Substitutions in a minibinder against an SNase-like protein

The target was a possible staphylococcus nuclease homologue (SNase-like) from Synechococcales.

Target sequence: MGWRCWQSLCAALLASLMLAWPATAWAAEVLQVREPDLLLIGDHNRTYSVRLACIAPVAGEETAALKLLRAKLPRRQRVNLMPMGSRDGLLLARVRPLGQEQDLNDLLITAGLAQATETCQP

Starting binder sequence: SEEDEEEYRATQIMFKFRQLLDILLELGDKEGVRVALEIYRSRLAPDKFPGFRQFIERQAEEVLRKIEEREAAQ

Structure prediction before any mutation:
Amino acid sequence: MGWRCWQSLCAALLASLMLAWPATAWAAEVLQVREPDLLLIGDHNRTYSVRLACIAPVAGEETAALKLLRAKLPRRQRVNLMPMGSRDGLLLARVRPLGQEQDLNDLLITAGLAQATETCQP
Amino acid sequence: SEEDEEEYRATQIMFKFRQLLDILLELGDKEGVRVALEIYRSRLAPDKFPGFRQFIERQAEEVLRKIEEREAAQ
Repeated sequence: MGWRCWQSLCAALLASLMLAWPATAWAAEVLQVREPDLLLIGDHNRTYSVRLACIAPVAGEETAALKLLRAKLPRRQRVNLMPMGSRDGLLLARVRPLGQEQDLNDLLITAGLAQATETCQP
Repeated sequence: SEEDEEEYRATQIMFKFRQLLDILLELGDKEGVRVALEIYRSRLAPDKFPGFRQFIERQAEEVLRKIEEREAAQ
């Protein structure tokens, strides 16, 4: 009983301290475009694989899709993520570069390099 | 813009929570997971960030499941 109370207090303190970490801490930055719908995202000392949600890359357009994404994602481009699922480090999300209204998922569809899919769940 | 800053902050909250969950999983602290979820969920407005809230809830459920499986295997 006392040990569980101590653990809960420690968890609450740790959670609160991490939330209070400086407001200027950076969100996810794109480190690499791995595939036409797969990004490597860094956040502090962690790296996540993020798959672009709700799209399927058009077969045969992989090189064009990679080129477009790399043009939109210069080194350490900060992005907003809308997560839709996760499993073992693979995050399924819509990804929007900071300062832009269009996310990369829609950008690829508009360019004819990806097709919309109806299912966005993992 | 102000909306960009809100989404950016929600993204940071999400990643901070994922880091905290790794620690709590290693410790096997199920009650700590539940407490942390309530704290982080309260920072994400349900009308603005339902996807972020749903995501951290699912992440917490997965960690709780992993801890319970480890306990059952002992």

All structures and binding changes described here were predicted by computation, and none was observed in an experiment.

Trial 1. The substitution p.Phe55Met replaced a ring in binder helix 3 that lay against target Pro83, Gly85, Ser86 and Leu91. Predicted affinity stood below that of the starting design, which remained the baseline. The variant could not be placed reliably on the target. A flexible methionine may have covered this stretch of strand less well than a flat ring.

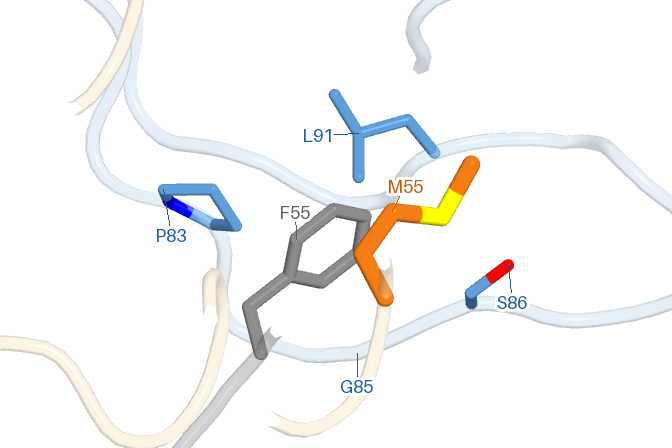
Binder p.Phe55Met, with the old side chain in gray, the new one in orange, and target Pro83, Gly85, Ser86 and Leu91 in blue. Here and below, any dashes link polar atoms that lie close in one sampled model; the text counts only contacts that most of the models share.

Trial 2. In binder helix 1, p.Asp22Trp exchanged an aspartate that formed a salt bridge with target Arg46. The substitution hurt predicted binding and was dropped. No dependable structure of the complex emerged, but a bulky, neutral indole cannot supply a negative charge, so loss of the ion pair was a plausible cause.

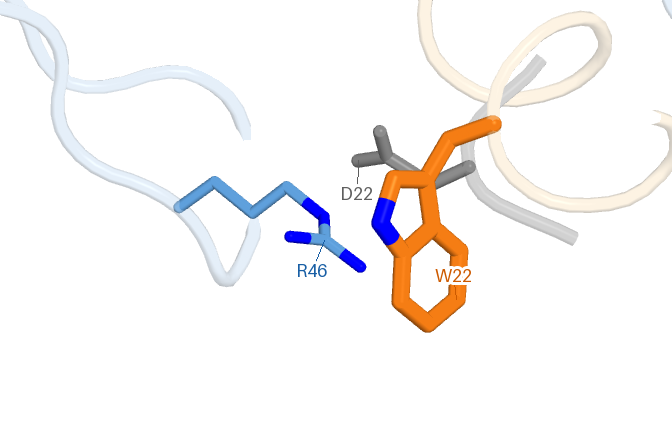
Binder p.Asp22Trp beside target Arg46.

Trial 3. The substitution p.Gln19Tyr altered a helix 1 residue that rested against target Arg46. Taken on its own, it appeared to favor binding in the model, and the variant became the baseline. Tyrosine kept the contact with Arg46 and also reached target Met18 and Trp26, while binder Arg58 gained a hydrogen bond to the backbone of target Met84. The broad ring probably joined nonpolar surfaces that glutamine had left uncovered.

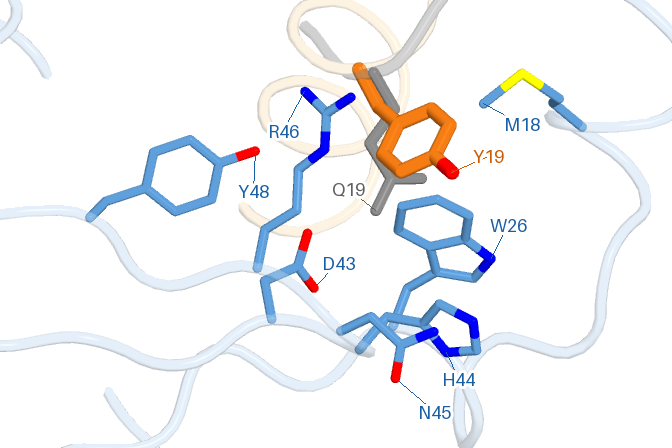
Binder p.Gln19Tyr among target residues including Met18, Trp26, Asp43, Arg46 and Tyr48.

Trial 4. Also in helix 1, p.Arg18Leu replaced an arginine that only grazed target Tyr48 and Leu91. Set against the baseline, the variant was a stronger predicted binder and was carried forward. Leucine settled against both residues, suggesting that this patch suited a compact hydrocarbon better than a long, charged chain. Nearby packing shifted too: binder Lys16, Phe17 and Leu20 now leaned on target Leu19, while some contacts with target Ala12, Leu14 and Met18 lapsed.

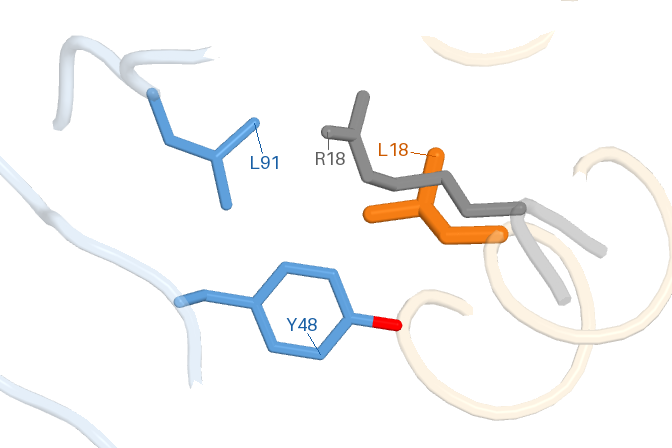
Binder p.Arg18Leu with target Tyr48 and Leu91.

Trial 5. The substitution p.Tyr8Leu replaced a helix 1 tyrosine that hydrogen-bonded to the backbone of target Ala28 and lay against target Arg78, Val79 and Leu98. Its own backbone bonded to target Asn80. The variant's modelled grip was far looser than before, and tyrosine was retained. The binding position was too uncertain to assign new contacts. Leucine lacks both the hydroxyl and the wide ring, and either loss may have mattered.

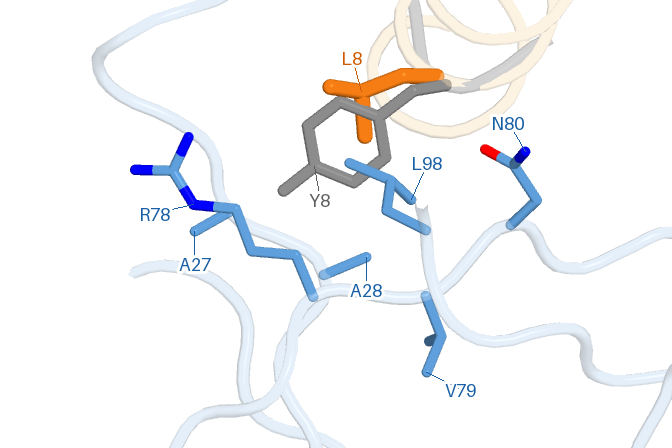
Binder p.Tyr8Leu, overlaid on the earlier design's pose, with target Ala27, Ala28, Arg78, Val79, Asn80 and Leu98.

Trial 6. The combination p.Lys16Arg/p.Phe17Leu/p.Gly51Trp changed two binder helices. In helix 1, Lys16 had hydrogen-bonded to the target backbone at Met18, Leu19 and Trp21 and pressed against target Leu19 and Trp26, while Phe17 touched the same Leu19. In helix 3, Gly51 had scarcely reached target Met82 and Pro83. Following these substitutions, the complex showed improved predicted binding, and all three entered the baseline. Arg16 bonded to the target backbone at Leu19, Trp21 and Pro22 and added packing against Trp21. Leu17 preserved the contact with target Leu19, and Trp51 covered target Met82 and Pro83, although binder Ile39, Phe49 and Phe52 each lost a contact. Arginine's several donors may have suited the target loop, and the indole may have buried more surface, but this trial could not apportion the gain.

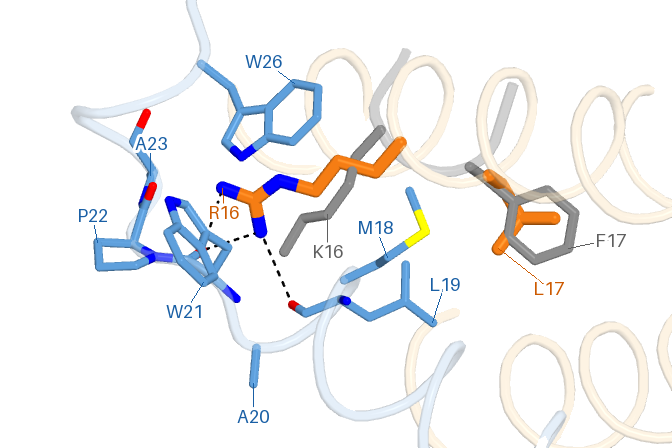
Binder p.Lys16Arg/p.Phe17Leu with target Met18 through Ala23 and Trp26.

Trial 7. The substitution p.Phe55Leu replaced the helix 3 phenylalanine, which in this baseline lay on target Pro83 and Gly85. Computed affinity stood below that of the baseline, and the variant was set aside. Leucine touched the same two residues, and binder Arg16 gained a hydrogen bond to the backbone of target Met18, so the contacts did not explain the decline. A branched chain possibly fitted the flat surface at glycine less closely than a ring.

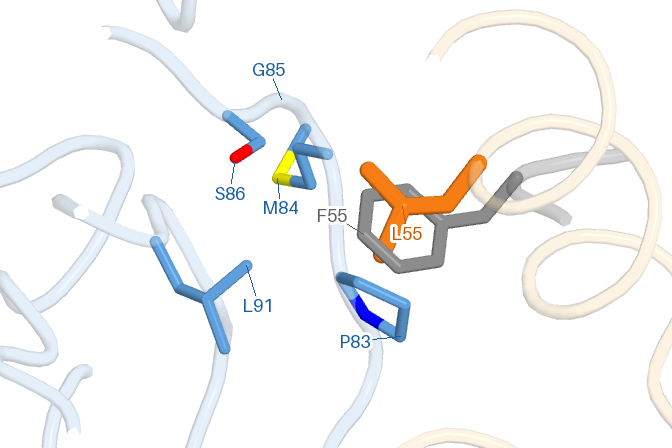
Binder p.Phe55Leu with target Pro83 through Ser86 and Leu91.

Trial 8. The substitution p.Phe55Met was tried again, now in the baseline where the ring met target Pro83 and Gly85. It hurt predicted binding severely, and phenylalanine stayed. Methionine kept both contacts and added target Ser86, while binder Glu7 bonded to target Asn80 and binder Val35 reached target Ala11. These additions gave no account of the loss. Together, the trials at position 55 suggested that a rigid aromatic face mattered more than hydrophobicity alone.

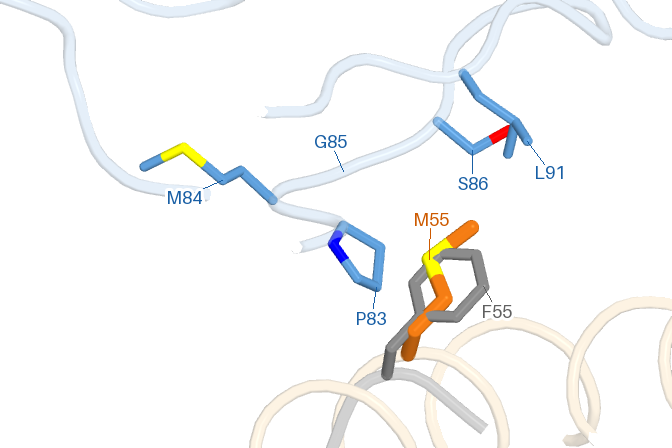
Binder p.Phe55Met with target Pro83 through Ser86 and Leu91.

Trial 9. In helix 1, p.Leu20Met exchanged a leucine that sat against Leu14, Ala15 and Met18 of a target helix. Taken on its own, it appeared roughly neutral for predicted binding and was not adopted. Methionine kept target Ala15 and Met18 and traded Leu14 for Leu19. This nonpolar surface seemed to accept either of two similarly sized hydrophobic chains.

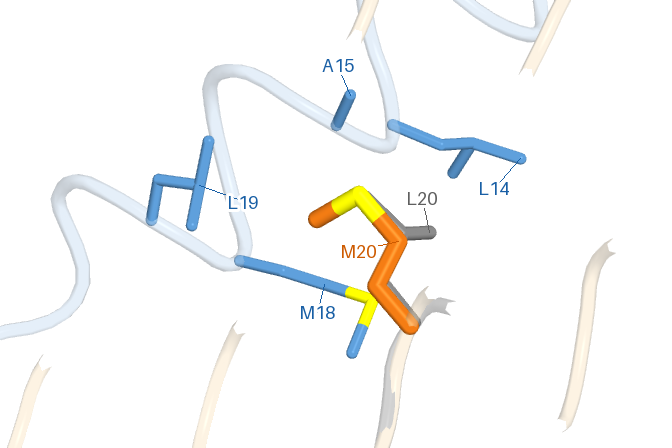
Binder p.Leu20Met with target Leu14, Ala15, Met18 and Leu19.

Trial 10. The substitution p.Thr11Phe replaced a helix 1 threonine that both touched target Leu81 and hydrogen-bonded to its backbone. Set against the baseline, the variant was a weaker predicted binder and was discarded. Phenylalanine met target Ala28 and Leu81 but could not make the hydrogen bond. Binder Met14, Phe15 and Trp51 lost contacts along the same target strand, though binder Glu5 gained a salt bridge to target Arg78 and binder Tyr8 gained packing with target Asn80. The missing hydroxyl and added bulk probably spoiled a close fit.

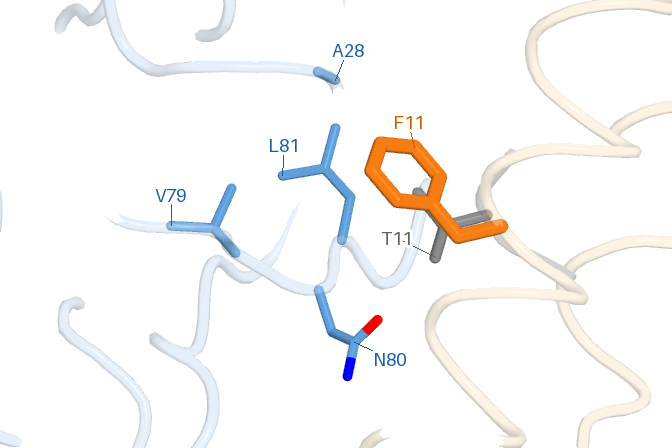
Binder p.Thr11Phe with target Ala28, Val79, Asn80 and Leu81.

Trial 11. In helix 3, p.Phe52Val shortened a side chain that rested on target Pro83. The variant's predicted grip was looser than before, so the baseline held. Valine only brushed target Leu81 and Pro83, and the neighboring binder Trp51 also lost its packing with Pro83. The phenylalanine likely both covered the proline and supported the adjacent indole.

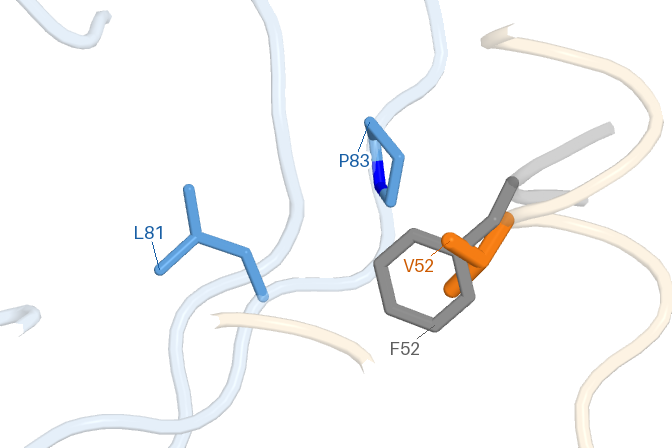
Binder p.Phe52Val with target Leu81 and Pro83.

Trial 12. The combination p.Asp4Trp/p.Thr11Ala/p.Gly32Met spanned helices 1 and 2. Binder Asp4 had formed a salt bridge with target Arg96 and a hydrogen bond to the backbone of target Gly99. Thr11 had bonded to target Leu81, and Gly32 had made marginal contact with target Ala11. Following the substitutions, the complex showed greatly impaired binding in the model, and none was kept. The binder shifted: its Trp4 lay against target Met82 and Arg94, its Ala11 hardly reached the target strand, and its Met32 met target Ala11. Binder Glu7 and Tyr8 also changed partners, and Glu7 lost its own salt bridge to target Arg96. Losing these polar anchors could explain the result, though no substitution could be blamed alone.

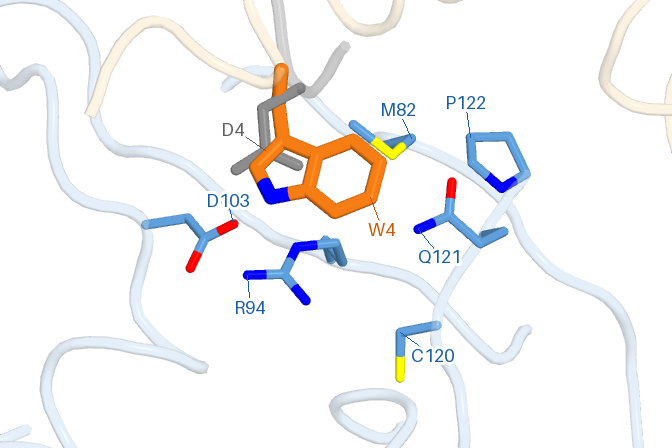
Binder p.Asp4Trp, with the old binder overlaid on the new pose, near target residues including Met82 and Arg94.

Trial 13. In helix 2, p.Glu31Arg reversed the charge of a residue that touched target Ser8. Predicted affinity stood about level with that of the baseline, which was retained. Arginine touched the same serine, and binder Phe55 picked up a contact with target Ser86. Neither glutamate nor arginine formed a salt bridge with the target here, which may be why the sign of the charge mattered little.

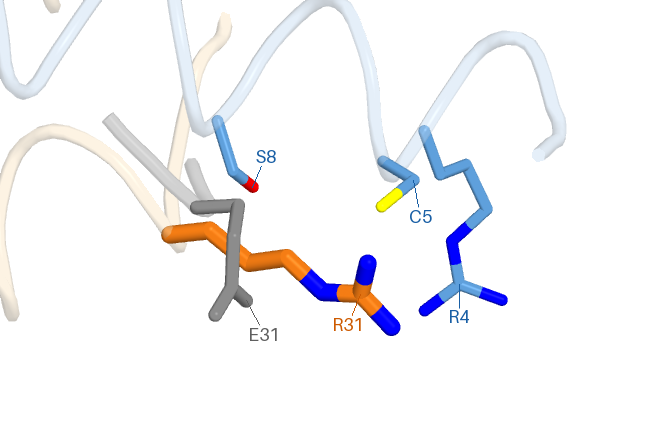
Binder p.Glu31Arg with target Arg4, Cys5 and Ser8.

Trial 14. The combination p.Glu5Gln/p.Met14Ala/p.Asp29Ser altered helix 1 and the loop after it. Binder Met14 had lain against target Pro83, whereas Glu5 only skimmed target Leu98, and Asp29 was at the fringe of target Gln7 and Ala11. The set hurt predicted binding greatly and was rejected. Gln5 remained peripheral, and Ala14 and Ser29 made no lasting contact with the target. Binder Tyr8 gained target Ala27, but binder Thr11 lost its hydrogen bond to target Leu81. Removal of the methionine seemed the likeliest cause, although it was not tested separately.

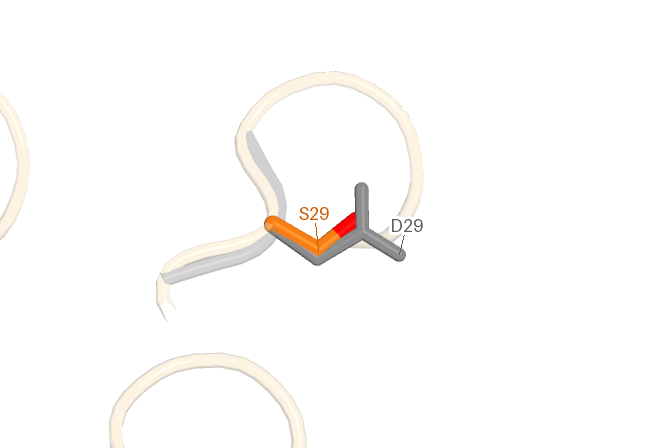
Binder p.Asp29Ser, with the old binder overlaid on the new pose and no target residue near enough to be drawn.

Trial 15. In helix 3, p.Trp51Phe replaced the indole that covered target Met82 and Pro83. Taken on its own, it appeared to disfavor modelled binding strongly, and tryptophan stayed. The smaller ring kept only Met82. Binder Leu17 and Leu44 lost target Leu19, and binder Arg58 lost its bond to target Met84, despite new contacts from binder Glu7, Met14 and Tyr40. Tryptophan's span, beyond aromatic character alone, probably helped seat the binder.

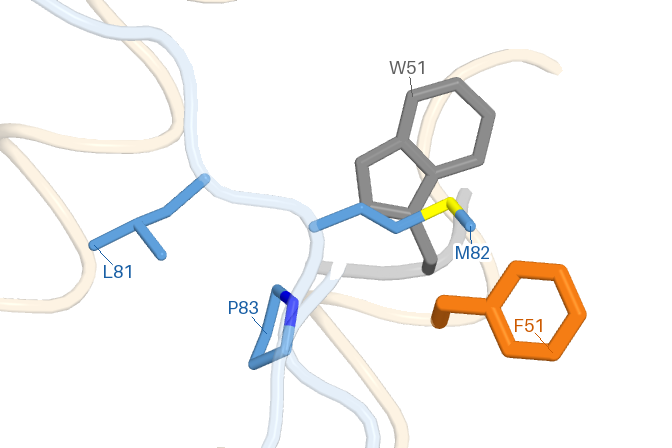
Binder p.Trp51Phe with target Leu81, Met82 and Pro83.

Trial 16. The combination p.Thr11Tyr/p.Tyr19Arg/p.Trp51Gly changed helices 1 and 3. Binder Thr11 had bonded to target Leu81, Tyr19 had lain among target Met18, Trp26 and Arg46, and Trp51 had covered target Met82 and Pro83. Set against the baseline, the variant was a far weaker predicted binder and was not kept. Its placement on the target was unresolved. Crowding at position 11, a positive charge near target Arg46 and loss of the indole could each have contributed.

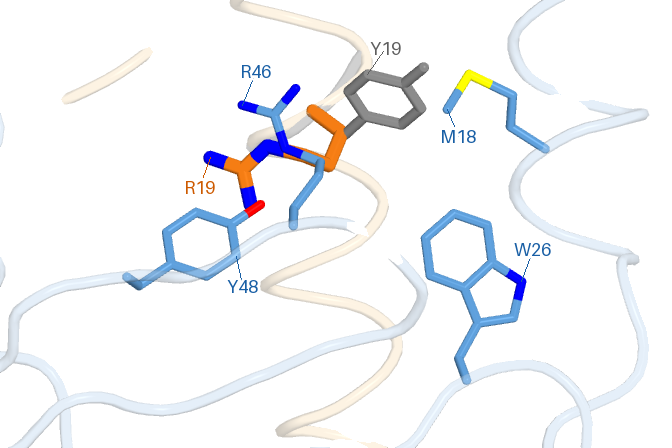
Binder p.Tyr19Arg, overlaid on the earlier design's pose, with target Met18, Trp26, Arg46 and Tyr48.

The best design of the series was that of trial 6. It carried p.Lys16Arg/p.Phe17Leu/p.Arg18Leu/p.Gln19Tyr/p.Gly51Trp, had a confidently modelled interface, and ranked far above the start in predicted binding.

Final binder sequence: SEEDEEEYRATQIMFRLLYLLDILLELGDKEGVRVALEIYRSRLAPDKFPWFRQFIERQAEEVLRKIEEREAAQ

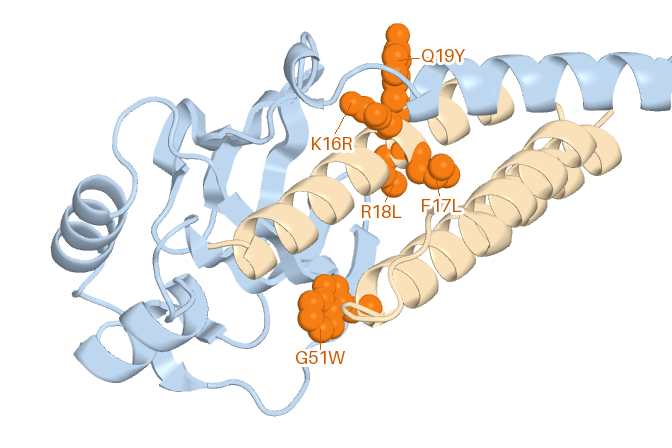
The whole final complex, with the target in pale blue, the binder in pale orange, and side chains that differ from the start as orange spheres.

The predictions favored a binder whose helix 1 combined polar anchors with nonpolar packing. Tyr8 and the small Thr11 bonded to the target backbone, and an acidic residue at position 22 paired with target Arg46. Leucine at 18 suited the patch at target Leu91, and tyrosine at 19 spanned target Met18, Trp26 and Arg46. Binder Asp4 and Glu7 paired with target Arg96, binder Met14 and Phe15 supplied packing, and binder Gln12 and Arg16 bonded to the target backbone, although none of these six was tested alone. On helix 3, the predictions favored large aromatic faces along the target strand from Met82 to Gly85: tryptophan at 51 and phenylalanine at 52 and 55. They tolerated methionine at 20 and either charge at 31. They disfavored a smaller ring at 51, the nonaromatic replacements tried at 8, 52 and 55, and bulky rings in place of the polar contacts at 11 and 22.